Q: A phenylalanine in a loop is the only aromatic residue at this site on a Streptomyces MarR family transcriptional regulator. A three-helix, 63-residue minibinder is modelled against it.

Target sequence: MAPSDDFTVNPALLAHQVDRLGQLLSSATAAAAARVGLTRAEADILRALLRAQDQRLRPTSLAATCGLSSGGTSNIIQRLARSGFVNREANTRDGRSNWVHLTPEGAELTRLVAETVTECHARLLARLPCGTAAHLLQALNTTLAHIDEAGEPTTAGRGN

Starting binder: MSEEEEREELRRAFREAYRAVKRRGGSSLREILKEMVRRYGRRLRSFSGRNRDALEFLESLLR

Predicted complex (target, then binder):
């Protein structure tokens, strides 16, 4: 089949549709977290820890991964620690030992959250015609590979 | 009771159920959920809104 030579994609429409799909998935994630007594942000932090090597991350990595401020991240970590779902390592003179990690109870709660989120997203995606989710994923992977690579930051001394 | 207080209750119920199951040599998530509902289901059914929905969802996983 000859390529479609007239296919001009409206960049604003594309961005809008991607954003709207993200909002729908985010709303489903928030609803799943609420079903197990967690806020969205608490669930995001716990899920990031569960996926991490040795189920631990530094607070700065959690903030970056979850798209949260450093203050908001610290507050959530303290609440989860008080609830017994994470532990913080004691501060040392070497700040590199400041880890947050899942407790056994936290890991089990997070697995429940992950199952719930997966079920919610699967039900949403089950509305799609056969093959649509796979094609979308492939297109997104290709897009991100080209866009992220082009925007990769340099290591040149950028001060500010 | 505020929603945050209800969430704290739900988290505590999960921790206590986890510890009880672990003391019996169990460790599965299903065992923990069953224990949580058994020990705290009546108290937790007084919750409202999203927290009540969360309890009902947890109970549904046990069927």

How does the binder sit?

A: Its first helix lies along the target from G37 past that phenylalanine, F85, to E105. Its second meets L112, and its third R35 and T116. All structures and outcomes here are computed, and none is measured.

Q: Round one substitutes I32F in the binder's second helix. The claim is that it binds better. Agree or disagree?

A: Disagree; it is predicted to bind worse. The binder's I32 has no steady target contact, and the variant cannot be placed reliably. The ring may be too bulky here, but the contacts give no explanation. The starting design remains the parent sequence.

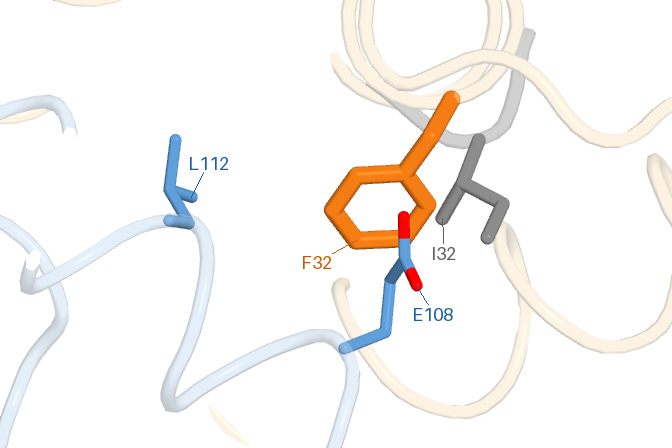
I32F near target E108 and L112, with the old side chain gray, the new one orange and target residues blue. These views use one predicted model apiece and draw its polar contacts as dashes; the description keeps to bonds found in a majority of the models.

Q: Does R15S, in the first helix, disrupt association?

A: No, predicted association is greatly promoted. The arginine rests against target S83 and hydrogen-bonds to its backbone, whereas serine bonds to target E105. Binder R7 gains target T39 and binder F14 gains L112, although F14 leaves F85 and the salt bridges from binder R11 to E42 and R19 to E105 disappear. A short side chain may let the helix settle differently. R15S enters the parent sequence.

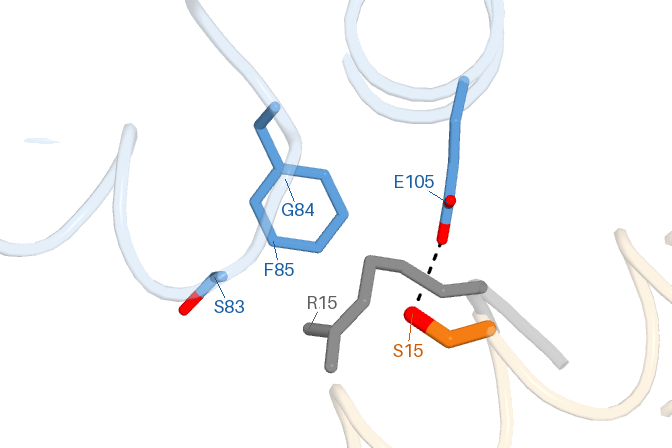
R15S with target S83, G84, F85 and E105.

Q: Is F57Q, in the third helix, expected to keep, gain or lose binding?

A: It is likely to lose a great deal. The ring lies against target R35, T116, E119, C120 and R123, while glutamine offers only a hydrogen bond to R35. Binder S60 also loses its bond to R123. A polar link seems a poor replacement for a broad nonpolar face, so F57 stays.

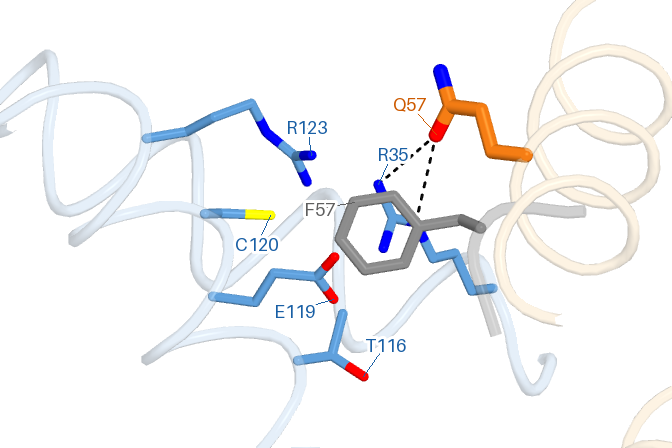
F57Q with target R35, T116, E119, C120 and R123.

Q: Before L29Y goes on the order sheet, does it hurt binding?

A: No, it is predicted to help. This second-helix leucine touches target R111 and L112. Tyrosine keeps both, reaches E108 and E115, and hydrogen-bonds to E108 through its own backbone. Binder L61 gains E115, while binder L33 leaves L112. The larger side chain probably covers more of this target helix. L29Y joins the parent sequence.

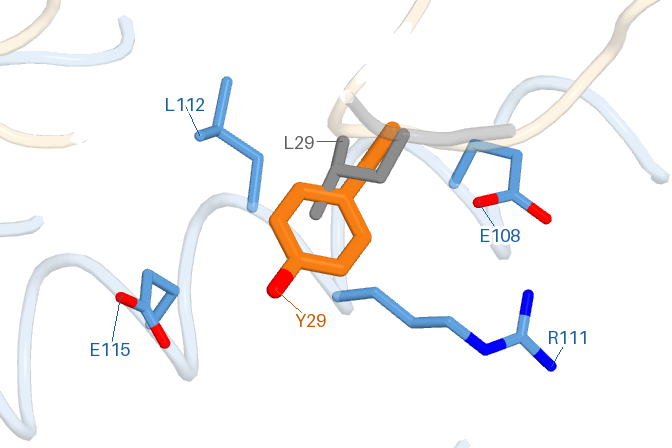
L29Y with target E108, R111, L112 and E115.

Q: Is G49P, in the third helix, affinity-enhancing, affinity-reducing or neutral?

A: Affinity-enhancing, by prediction. Neither residue contacts the target steadily, and the only other change is that binder L10 loses target V36, so contacts do not explain the gain. Proline restricts the backbone and might steady the helix. G49P is carried forward.

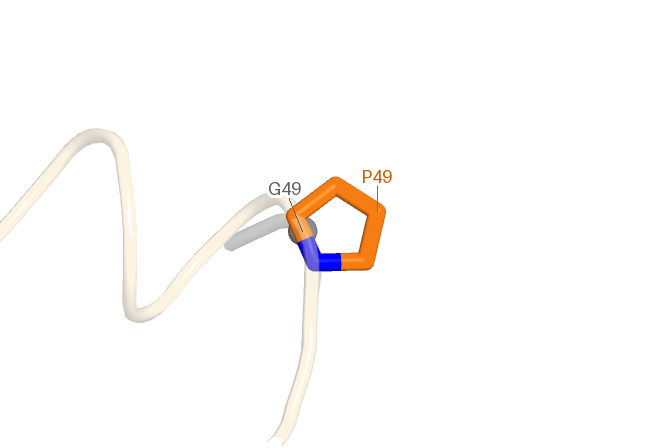
G49P, with no target residue close enough to be drawn.

Q: Could L58S, also in the third helix, cost the binder some grip?

A: Yes, the predicted grip loosens. Leucine only grazes target R35, V36, L112 and T116, and serine has no lasting contact, though binder L33 regains L112. The leucine may fill space between the binder's core and the target that a small polar residue cannot. L58 stays.

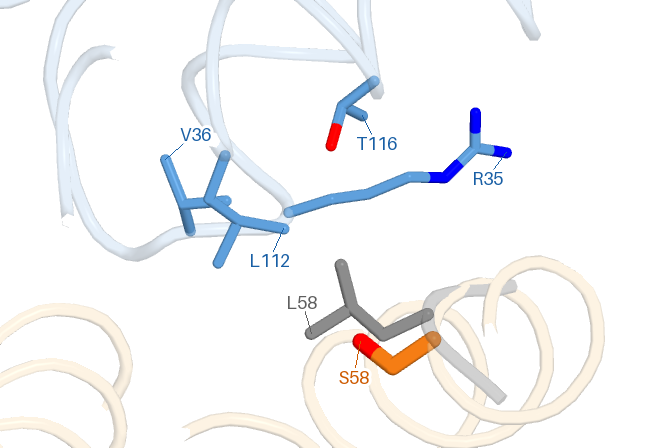
L58S with target R35, V36, L112 and T116.

Q: The next claim is that S15A improves on the parent sequence. Agree?

A: Disagree; it is predicted to bind far worse. Alanine lacks the hydroxyl that bonds to target E105, and the variant finds no dependable position. Smallness alone apparently does not account for serine's advantage over arginine. S15 stays.

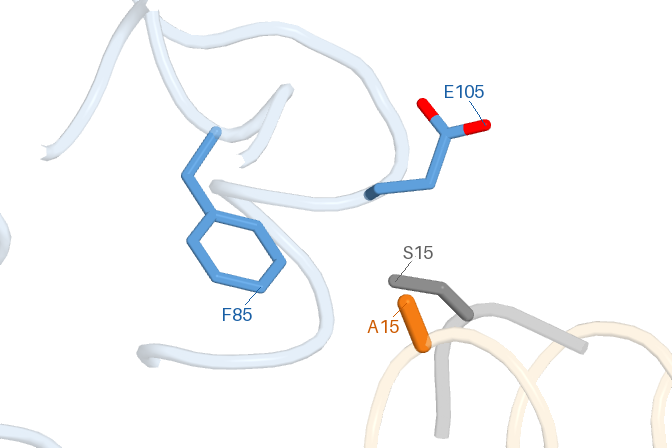
S15A with target F85 and E105.

Q: Does S28G, in the loop before the second helix, disrupt association?

A: No, predicted association is about the same. Serine brushes target E108, and glycine bonds to it through the backbone. The side chain seems to contribute little, and the new bond brings no clear benefit. The parent sequence keeps S28.

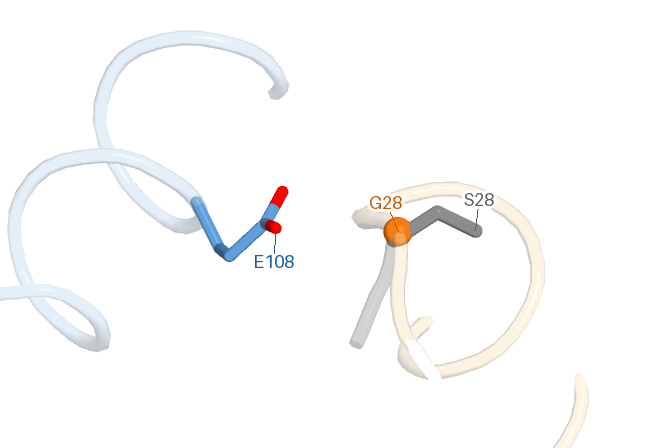
S28G with target E108.

Q: Should R7V, in the first helix, keep, gain or lose binding?

A: A large loss is expected. Arginine stretches along target G37, L38 and T39, and with valine the binder's placement becomes uncertain. Valine is short, branched and less comfortable in a helix, so lost reach or a weaker helix could be responsible. R7 stays.

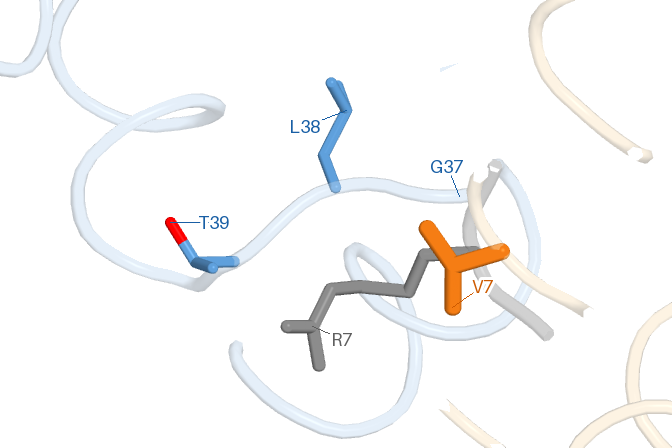
R7V, laid onto the earlier design's pose, with target G37, L38 and T39.

Q: Would ordering S15N mean giving up binding?

A: Yes, predicted binding suffers badly. Asparagine trades the bond to target E105 for one to the S83 backbone, and touches F85. Binder R11 recovers its E42 salt bridge and F14 returns to F85, while L61 loses E115. This resembles the arrangement with arginine, suggesting that a bond toward S83 seats the helix less favorably. Serine is retained.

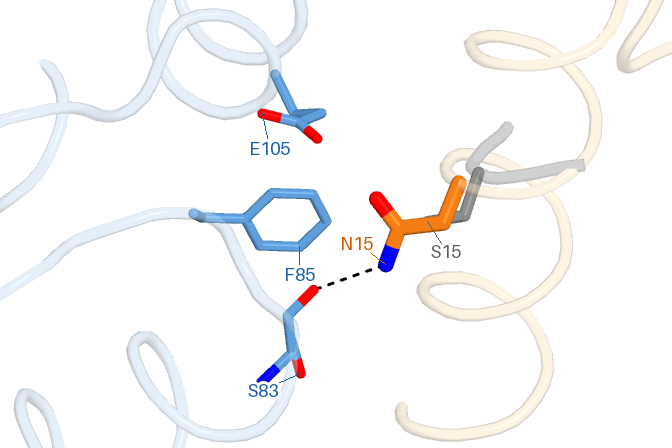
S15N with target S83, F85 and E105.

Q: How would you classify F57Y: enhancing, reducing or neutral?

A: Strongly affinity-reducing in the prediction. Tyrosine keeps target R35, T116, E119 and R123 and adds a hydrogen bond to the T116 backbone, but loses C120. Binder R7 also leaves T39. The hydroxyl may keep the ring from settling as phenylalanine does. F57 stays.

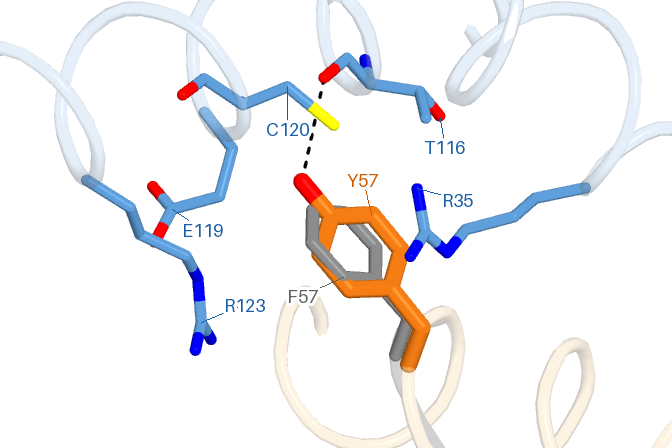
F57Y with target R35, T116, E119, C120 and R123.

Q: Could I32L weaken the binder's hold?

A: Yes, the modelled hold loosens sharply. In the current parent sequence, I32 rests against target E108, which leucine hardly reaches. Binder Y29 loses its backbone bond to E108 and L61 loses E115, despite added contacts for binder L10 and F14. Since phenylalanine also fares worse here, isoleucine's shape probably matters more than hydrophobicity alone. It stays.

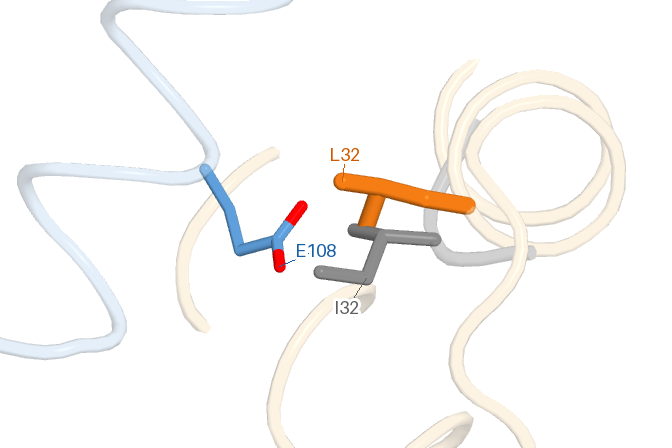
I32L with target E108.

Q: Suppose I claim that Y29F binds better. Do you agree?

A: No, it is predicted to bind much worse. Phenylalanine keeps target L112 and E115 but loses R111 and E108, including the backbone bond. Binder L61 leaves E115, and F14 regains F85. The hydroxyl may help orient the ring among these charged residues, though it shows no hydrogen bond of its own to the target. Y29 stays.

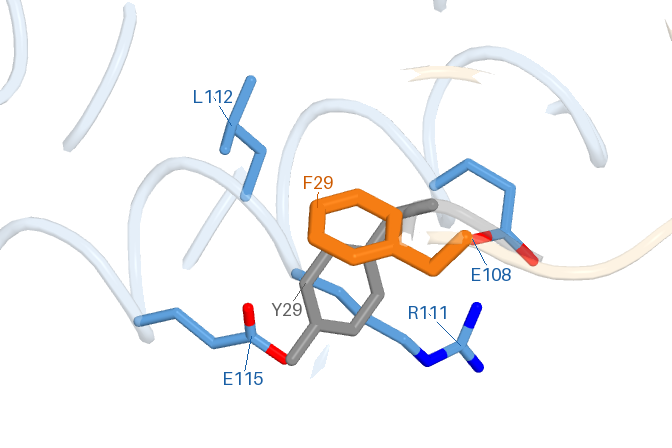
Y29F with target E108, R111, L112 and E115.

Q: Is association disrupted by F14L, in the first helix?

A: Yes, severely, according to the prediction. The ring sits against target L109, L112 and E108, and the leucine variant yields no trustworthy arrangement. Leucine is hydrophobic too, but probably covers too little of this patch. F14 stays.

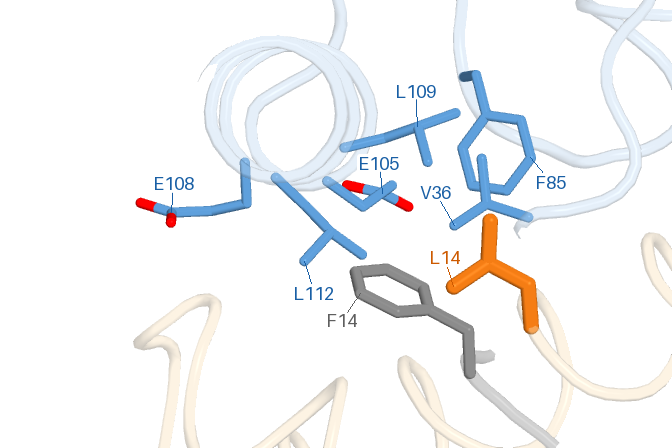
F14L with target V36, F85, E105, E108, L109 and L112.

Q: What is expected of F14V: binding kept, gained or lost?

A: Lost, by a wide margin. Again the binder cannot be positioned with confidence. Valine is smaller still, which fits the idea that target L109 and L112 need a large nonpolar partner. The parent sequence is unchanged.

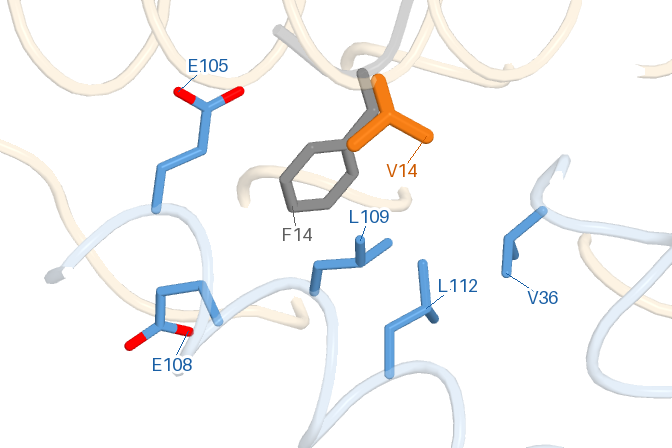
F14V with target V36, E105, E108, L109 and L112.

Q: If F57D goes on the order sheet, does binding suffer?

A: Yes, it is predicted to suffer. Aspartate touches target R35 and forms a salt bridge with it, but gives up T116, E119, C120 and R123. Binder L10 and L58 gain V36, and F14 gains E105. The charge pairing may offset part of the loss, but apparently cannot replace the ring. F57 stays.

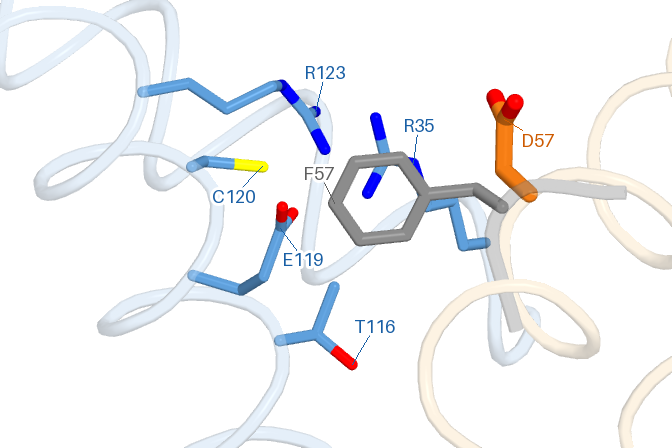
F57D with target R35, T116, E119, C120 and R123.

Q: Does S15D count as enhancing, reducing or neutral?

A: Its predicted effect is strongly affinity-reducing, and no reliable placement emerges. Serine can donate a hydrogen bond to target E105, whereas charged aspartate cannot and would probably repel it. S15 stays.

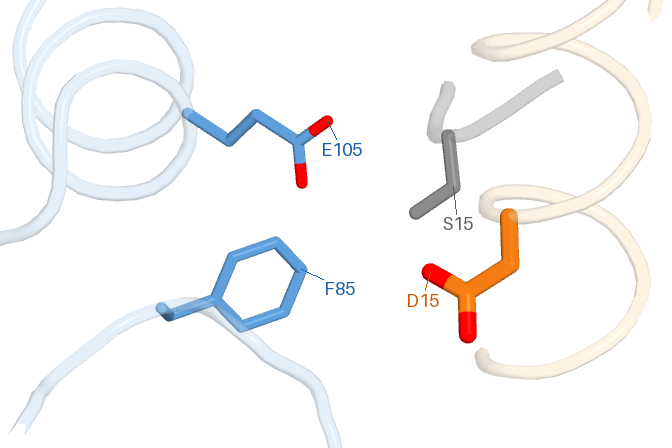
S15D with target F85 and E105.

Q: Which design comes out best overall?

A: The one carrying R15S, L29Y and G49P. It is predicted to bind far better than the starting design, with a confidently modelled interface.

Final binder: MSEEEEREELRRAFSEAYRAVKRRGGSSYREILKEMVRRYGRRLRSFSPRNRDALEFLESLLR

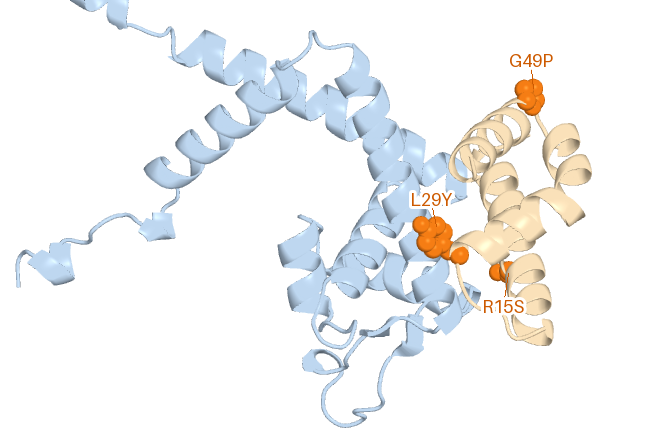
The final complex, with the target pale blue, the binder pale orange and side chains that differ from the start as orange spheres.

Q: What does this target want from a binder?

A: The predictions favor large rings at three binder positions: F14 against target L109 and L112, Y29 across E108, R111, L112 and E115, and F57 between R35 and the stretch from T116 to R123. The rings are not interchangeable, since position 29 prefers tyrosine and position 57 phenylalanine. Position 15 favors serine, a small hydrogen-bond donor for target E105. Around these, the predictions favor the long R7 along target G37 to T39, isoleucine at 32, leucine at 58 and proline at 49, away from the interface.

They argue against smaller aliphatic residues at 14, valine at 7, serine at 58, and larger, acidic or nonpolar replacements for S15. They also disfavor trading F57's close fit for a new hydrogen bond or salt bridge.